A nanobody against proteasome subunit beta 1 of Rhodococcus erythropolis

A methionine on a helix is the most distinctive residue of this site on proteasome subunit beta 1 from Rhodococcus erythropolis. Its flexible, nonpolar side chain lies near a leucine and a loop bearing valines, with more polar strands alongside. The structures described here are computed, as is the direction of every change in binding, and none has been checked by experiment.

Target sequence: TTIVALTYKGGVLLAGDRRATQGNLIASRDVEKVYVTDEYSAAGIAGTAGIAIELVRLFAVELEHYEKIEGVPLTFDGKANRLASMVRGNLGAAMQGLAVVPLLVGYDLDADDESRAGRIVSYDVVGGRYEERAGYHAVGSGSLFAKSALKKIYSPDSDEETALRAAIESLYDAADDDSATGGPDLTRGIYPTAVTITQAGAVHVSEETTSELARRIVAERTEQGGSAR

Starting nanobody: EVQLVESGGGLVQPGGSLRLSCAASGFIFEIFSMAWYRQAPGKGRELVAGITSRGQTFYADSVKGRFTISRDNAKNTLYLQMNSLRPEDTAVYYCAAVYVDYDNPGGVLAYWGQGTLVTVSS

Predicted structure:
Amino acid sequence: TTIVALTYKGGVLLAGDRRATQGNLIASRDVEKVYVTDEYSAAGIAGTAGIAIELVRLFAVELEHYEKIEGVPLTFDGKANRLASMVRGNLGAAMQGLAVVPLLVGYDLDADDESRAGRIVSYDVVGGRYEERAGYHAVGSGSLFAKSALKKIYSPDSDEETALRAAIESLYDAADDDSATGGPDLTRGIYPTAVTITQAGAVHVSEETTSELARRIVAERTEQGGSAR
Amino acid sequence: EVQLVESGGGLVQPGGSLRLSCAASGFIFEIFSMAWYRQAPGKGRELVAGITSRGQTFYADSVKGRFTISRDNAKNTLYLQMNSLRPEDTAVYYCAAVYVDYDNPGGVLAYWGQGTLVTVSS
């Protein structure tokens, strides 16, 4: 599993691979790993798959419930704190080997500078939260490979298209070195999934867009013997 | 061999204070997140306080403002300062250590101490 998050001018994105493994076996080739949690937030999951999905879905329900009762959504900091509490609530299961460590992205409607309203928050297993101010982050078994790629190609001033390409390229590089991360599967038509969040809200990036970017990266690497860029 | 050894428990009157220690060995203490749990008679274990490897701290609502978790990485020791103790704080207190290693599927290292008894009674 590799999940990446990048901020860009006017937004933030979250992207993930599609592979689930059980030991050395591919258990699934088309798993969804990035989830819209409300209009201005999304979360990606790494760790124990069943528990991770449940935690993220409960988080989305809690955000919706709060908004229905209070008439306003939580601030981004409030959302990040709520998710931290949920991770702390999972610490007992984590002590039994069933850890969940989410990656949260969001658009901060209260930001003074709209161009820097995209935010990334990471978590540790006891529910500590960290603002990722470098503008990019990754979690999962391929995260070190993805972060190494992003260190070289990431720019905080990039537009959405450039940021999406950087994210998909980092996932490609992670898949090249991590057997638990799935690369683009052109034969089956399975590509990374992504969510963008801007002032207009959270949207799933179309498969047309992600597949075009993935195919372009594969073509460039084929022309350059795998070292394109 | 991994060891977590709690100490500092005992009998104390309501309103009193105790300081628990957890001496750690057999692992790289500074990269682990640490926690205190407690278990009252006939009840399940509950989280009391946690501290990340970077020093962020968290508390159960029932102990906020009264308990302080801290760690000394040079001494491989976790602490819990308990002030304004109440009879409902009576429990066995357990030290816990946890580390998530993404490079290993199911890669969680988790350790428990043996516990130290705290009794708050007149």

Residues are numbered sequentially along each chain, without an antibody numbering scheme. The methionine, target M95, meets A96, V98 and A110 of the binder's CDR3 loop and W112 of its framework. Binder Y37 and L47 rest on target L91, while CDR1 and CDR2 face the target stretch from D124 to Y130. Each mutant is made from and compared with the baseline, the best design so far, and all replacements are in the binder.

The first mutant is Y111→I, at a CDR3 tyrosine that only grazes target M95. Predicted affinity is about the same, and the baseline stays. Isoleucine makes equally faint contact, which suggests that this position contributes little directly. New contacts elsewhere, including a hydrogen bond from binder Y37 to the backbone of target G92, bring no clear benefit.

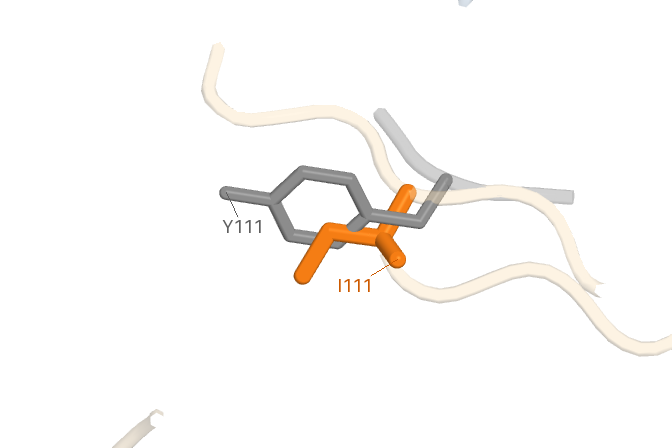
Y111→I, with the old side chain gray and the new one orange; target residues, blue in close-ups, are too distant to appear here. Only one of the repeated predictions is pictured each time, with dashes for its possible hydrogen bonds; the text goes by what most predictions agree on, which may be fewer bonds.

S33→Y/F58→Q/A96→F alters all three CDRs. Binder S33 hydrogen-bonds to target D124 and touches V126, binder F58 lies against target R88 and G127, and binder A96 meets target M95. Computed binding goes down sharply, and the mutant is dropped. It cannot be placed reliably on the target. Two small residues become bulky while an aromatic contact is removed, and any of these changes could be responsible.

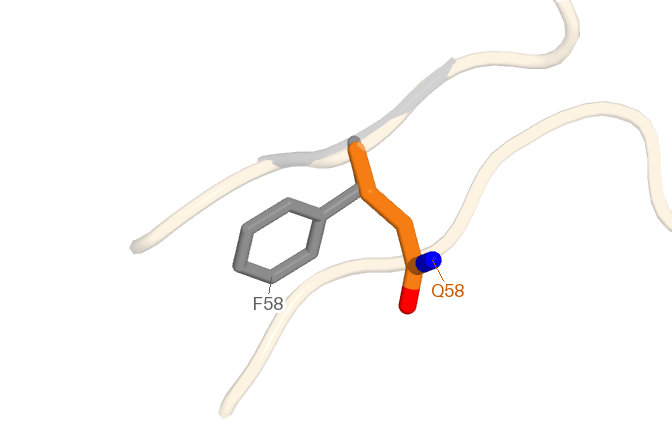
F58→Q, with the old binder overlaid on the new pose and no target residue near enough to draw.

R54→L/V108→M replaces a CDR2 arginine that rests on target Y130 and a CDR3 valine that rests on target G97. By the model, this mutant is much less likely to bind, and it is set aside. Its position on the target is uncertain. Methionine may be too long for the space beside the glycine, but its effect cannot be separated from the loss of the arginine.

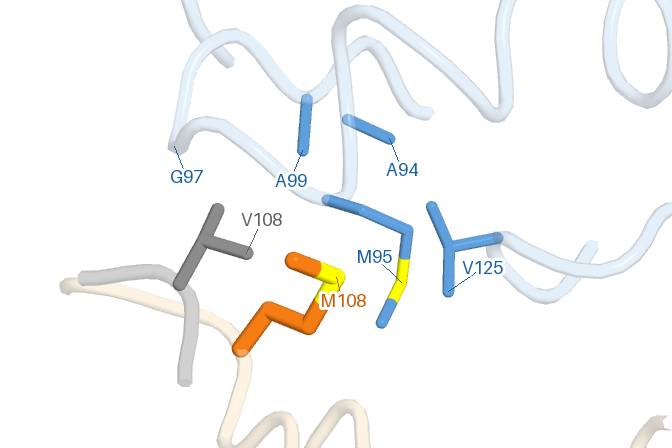
V108→M, with target A94, M95, G97, A99 and V125.

G106→E puts an acidic side chain on a CDR3 glycine that has no lasting contact with the target. The predicted effect is neutral, so the baseline is unchanged. The glutamate brushes target G47 and S141, and binder D103 gains hydrogen bonds through its backbone to target G140 and S143. There appears to be room for a side chain here, but little for it to grip.

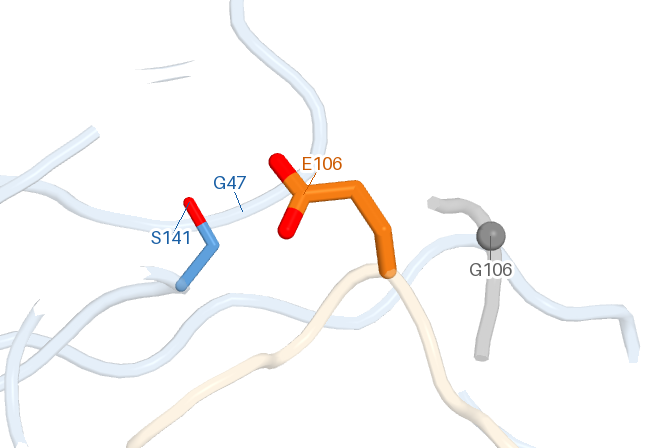
G106→E, beside target G47 and S141.

In Q56→W/Y111→D, the CDR2 glutamine being replaced hydrogen-bonds to the backbone of target R129 and leans on Y130, while the tyrosine lies at the fringe of target M95. Predicted affinity falls steeply, and neither replacement is kept. No dependable bound arrangement emerges. A large indole in place of a hydrogen-bonding amide could be the cause, as could a new charge near the nonpolar methionine.

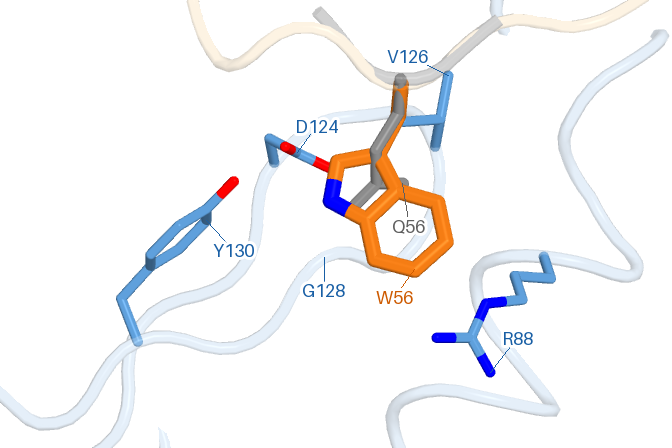
Q56→W, with the old binder overlaid on the new pose, among target R88, D124, V126, G128 and Y130.

R54→Y exchanges the arginine lying against target Y130 for an aromatic residue. Computed binding hardly moves, and the baseline retains arginine. The new ring also lies against Y130, so either side chain seems able to supply a suitable flat surface. Binder T52 loses its hydrogen bond to that target tyrosine, while CDR3 gains bonds to target G140, S143 and L144.

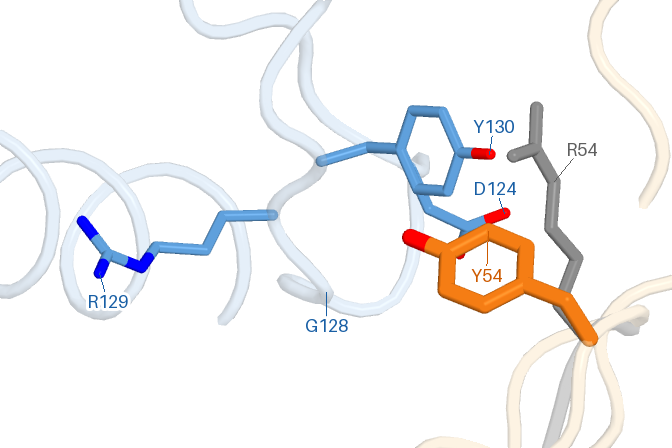
R54→Y, with target D124, G128, R129 and Y130.

Y102→Q/G106→E changes a CDR3 tyrosine that touches target V101, together with the glycine that makes no regular contact. Predicted affinity rises, and this mutant becomes the baseline. Binder Q102 fits against target V101 and V139 and hydrogen-bonds to S122, H137 and the backbone of Y123, while its own backbone pairs with that of target G140. Nearby, binder D103 gains contact with target L144 and a salt bridge to K147, and binder P105 settles on target G140. Binder S33 loses its bond to target D124.

Since E106 holds no steady contact and was neutral alone, the glutamine is the likelier source of the gain, although the two may cooperate. Its amide can both donate and accept hydrogen bonds, which plausibly suits the polar groups on these strands.

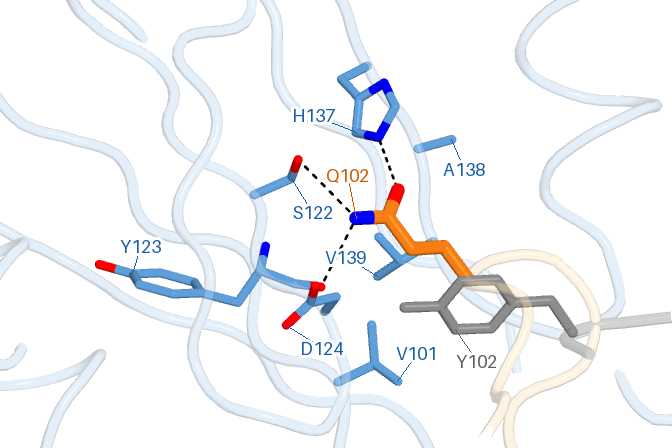
Y102→Q, with the old binder overlaid on the new pose, among target residues including V101, S122, Y123, H137 and V139.

A96→F, now made alone, replaces the CDR3 alanine whose methyl group touches target M95. The mutant is expected to be a far weaker binder and is discarded. The model finds no convincing way to seat it. The methionine probably needs the space that a phenyl ring would occupy, and the same crowding may have contributed to the result for the earlier triple mutant.

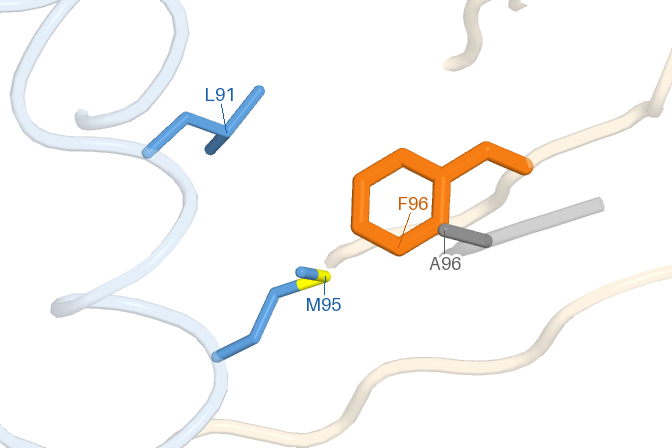
A96→F, next to target L91 and M95.

V98→I adds one carbon to a CDR3 side chain in contact with target M95 and V125. The predicted effect is positive, and isoleucine joins the baseline. It keeps those partners and also reaches target L91 and A94. The extra carbon probably fills spare room against the nonpolar face of the helix while preserving the branched shape of valine.

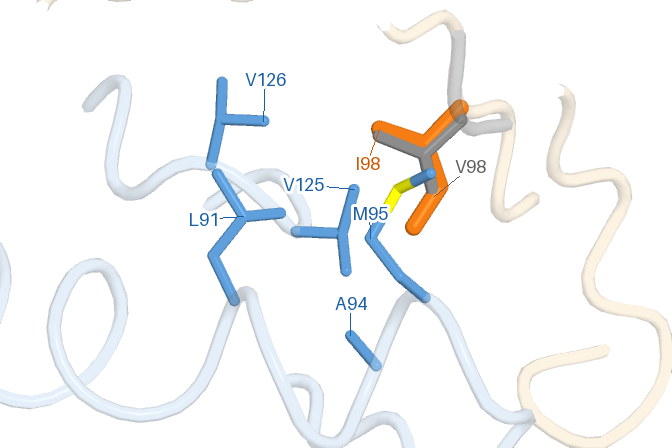
V98→I, with target L91, A94, M95, V125 and V126.

D103→H/A110→S acts on separate parts of CDR3. In the baseline, the aspartate hydrogen-bonds to target S143, touches L144 and forms a salt bridge with K147, while the alanine sits against target M95. Computed binding stays level, and the pair is not adopted. Histidine keeps the S143 and L144 contacts without the salt bridge, and serine adds a hydrogen bond to the M95 backbone. Binder Q102 loses its bond to target S122, so gains and losses may cancel.

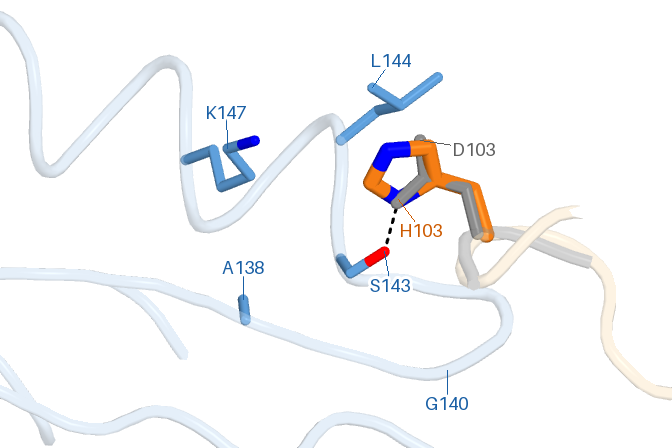
D103→H, with target A138, G140, S143, L144 and K147.

V108→Y places a phenol ring where the CDR3 valine meets target G97. The predicted effect is strongly negative, and valine stays. The tyrosine touches target Q96 and G97 and hydrogen-bonds to the G97 backbone, so its own contacts do not explain the result. Binder P105, however, comes away from target A46 and G47, suggesting that a large residue here displaces another part of the loop.

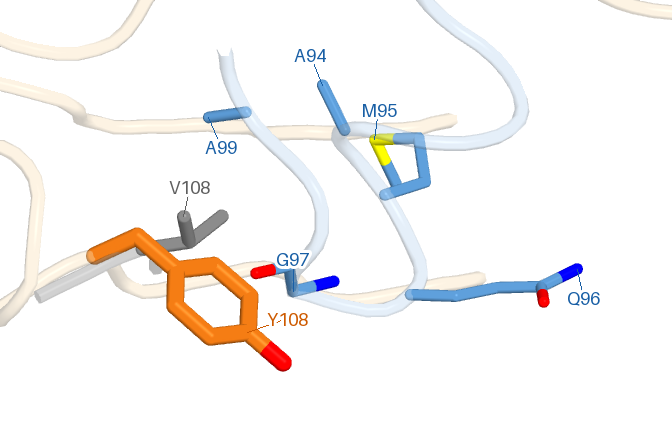
V108→Y, with target A94, M95, Q96, G97 and A99.

G55→D/D101→T/A110→S replaces a CDR2 glycine and a CDR3 aspartate, neither in sustained contact with the target, and the alanine beside target M95. Computed binding goes up, and all three replacements enter the baseline. Binder S110 again lies against M95 and hydrogen-bonds to its backbone, binder T101 skims target V101, and binder D55 finds no regular partner. Binder D103 loses its links to target S143 and K147. The serine's hydrogen bond may help, but it gave no net gain alongside D103→H, and no single replacement can be credited.

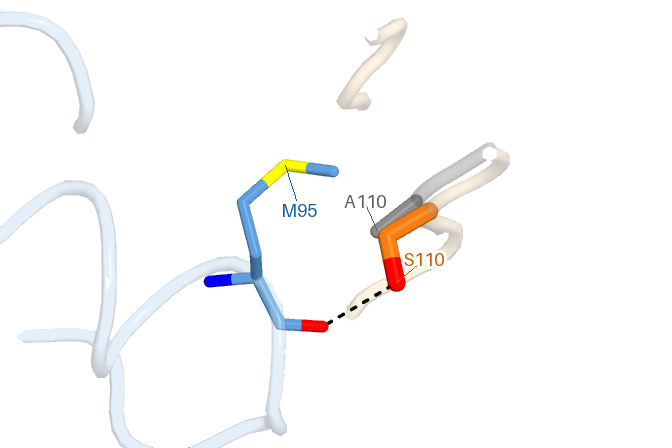
A110→S, beside target M95.

D103→H/L109→K changes the aspartate, which now touches only target L144, and a CDR3 leucine with no persistent target contact. The mutant is about as likely to bind as the baseline, by the model, and is not retained. Histidine stays on L144 and hydrogen-bonds to target S143, while lysine engages nothing steadily. Some packing is lost elsewhere, including that of binder L47 on target L91, which may offset the new bond.

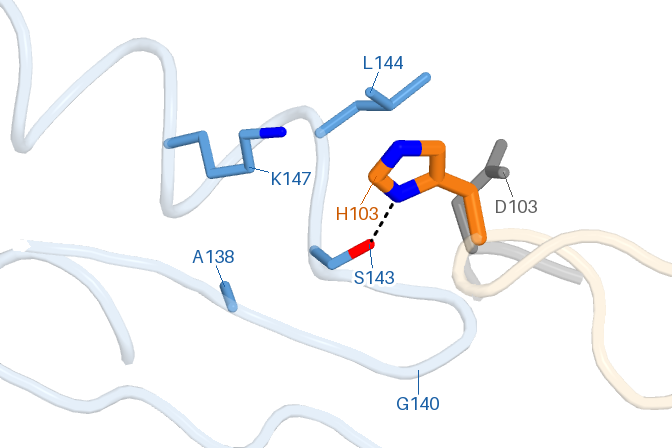
D103→H in the mutant that also carries L109→K, with target A138, G140, S143, L144 and K147.

S33→G/D103→H removes the CDR1 side chain that touches target V126 and again replaces the aspartate on target L144. Predicted affinity shows no clear change, and the baseline stands. Glycine scarcely reaches V126, histidine maintains the L144 contact, and binder Q56 lets go of target G128 and R129. The serine side chain therefore seems dispensable in this setting.

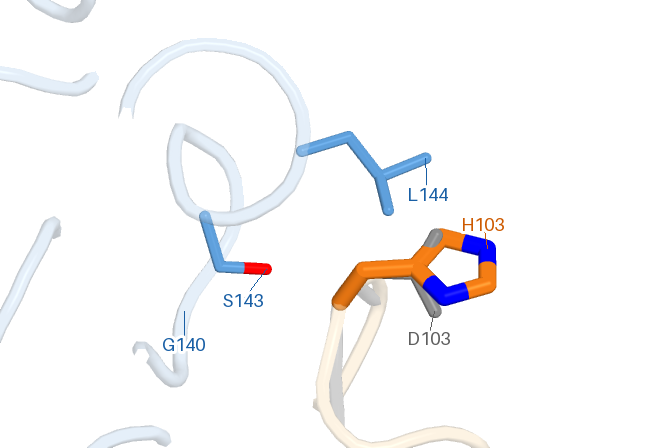
D103→H in the mutant that also carries S33→G, with target G140, S143 and L144.

D103→H by itself isolates the replacement at the residue facing target L144. The predicted effect is negligible, and aspartate remains. Histidine rests on the same leucine, and the other contacts are undisturbed. A negative charge is apparently unnecessary at this position.

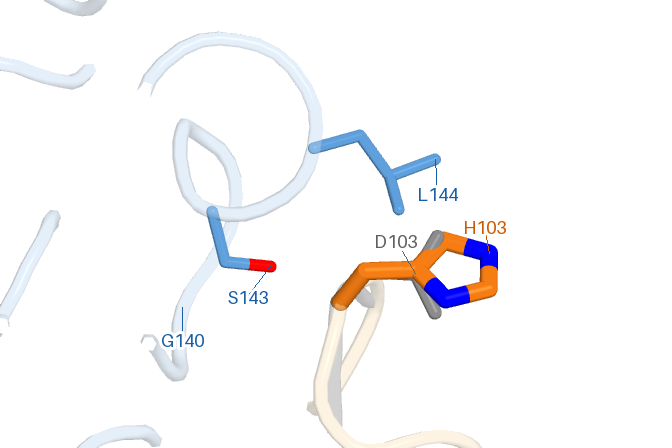
D103→H alone, with target G140, S143 and L144.

D103→H/G107→R combines that replacement beside target L144 with one at a CDR3 glycine lacking any stable target contact. Computed binding is essentially unchanged, and neither is carried forward. Histidine again meets L144, and arginine acquires no consistent partner. Its length and charge are probably tolerated because it stays outside the packed interface.

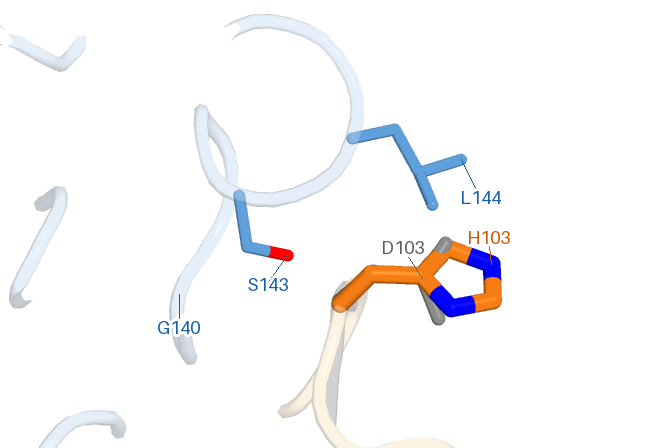
D103→H in the mutant that also carries G107→R, with target G140, S143 and L144.

T52→R/Q56→L lies in CDR2, where the threonine touches target V126 and the glutamine touches target G128 and hydrogen-bonds to the backbone of R129. This mutant is expected to be a much weaker binder and is rejected. Arginine still meets V126, but leucine cannot make the hydrogen bond and lies against target R88 instead. Contacts shift more widely, with some gained, but binder R54 leaves target Y130 and binder I98 leaves target V125. The same hydrogen bond disappeared without clear cost in S33→G/D103→H, so the broader rearrangement is the likelier explanation, though either replacement could drive it.

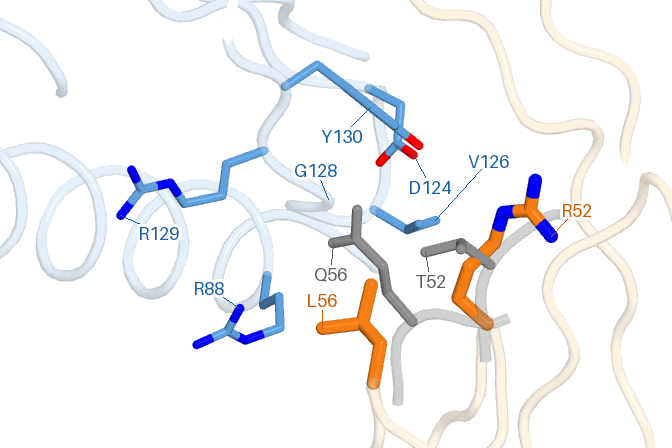
T52→R/Q56→L, with target R88, D124, V126, G128, R129 and Y130.

D103→Q substitutes a neutral amide for the acid resting on target L144. Predicted affinity holds roughly steady, and the baseline is kept. Glutamine preserves the contact, although some packing lapses elsewhere, including that of binder F58 on target V126. Aspartate, histidine and glutamine fare alike, which suggests that lying against the leucine requires no particular polar group.

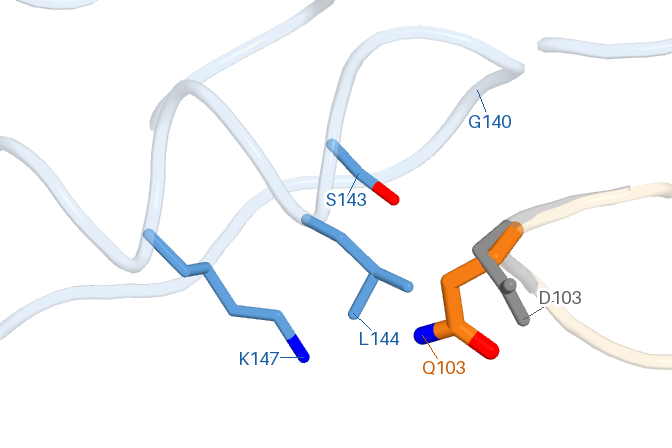
D103→Q, with target G140, S143, L144 and K147.

The best design overall carries G55→D/V98→I/D101→T/Y102→Q/G106→E/A110→S. It is expected to be a far stronger binder than the starting nanobody, and its interface is modelled with confidence.

Final nanobody: EVQLVESGGGLVQPGGSLRLSCAASGFIFEIFSMAWYRQAPGKGRELVAGITSRDQTFYADSVKGRFTISRDNAKNTLYLQMNSLRPEDTAVYYCAAIYVTQDNPEGVLSYWGQGTLVTVSS

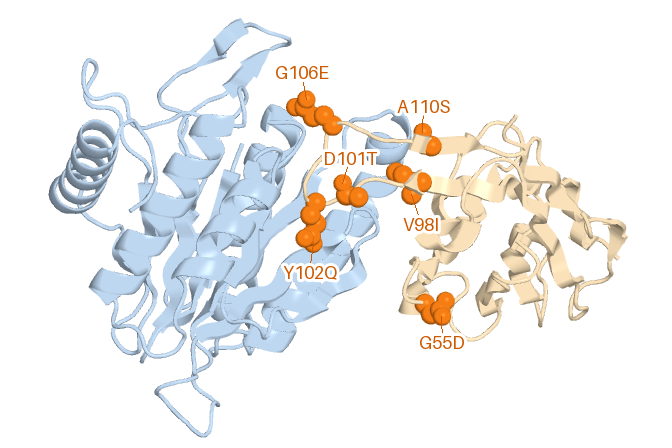
The whole final complex, with the target pale blue, the binder pale orange and the side chains that differ from the start as orange spheres.

The predictions favor a binder that fits closely around target M95. That means a small alanine at binder position 96, an isoleucine at 98 that also reaches target L91, A94 and V125, and a small residue at 110, where serine can bond to the target backbone. Framework W112 completes this patch. At binder position 102 they favor glutamine, whose hydrogen bonds suit target S122, H137 and the backbone of Y123. The best design also keeps binder V108 against target G97, binder P105 against target A46, G47 and G140, and CDR2 residues T52, Q56 and F58 along target R88 and the stretch from V126 to R129. Either arginine or tyrosine at binder position 54 serves against target Y130.

Binder position 103 accepts several polar side chains, and positions 106, 107 and 109 tolerate charge with little predicted effect. The clearest things to avoid are large aromatic residues at 96 and 108, each of which sharply lowers computed binding on its own. Bulky replacements at 33, 52 and 56 also call for caution, although they appear only in combination with other changes.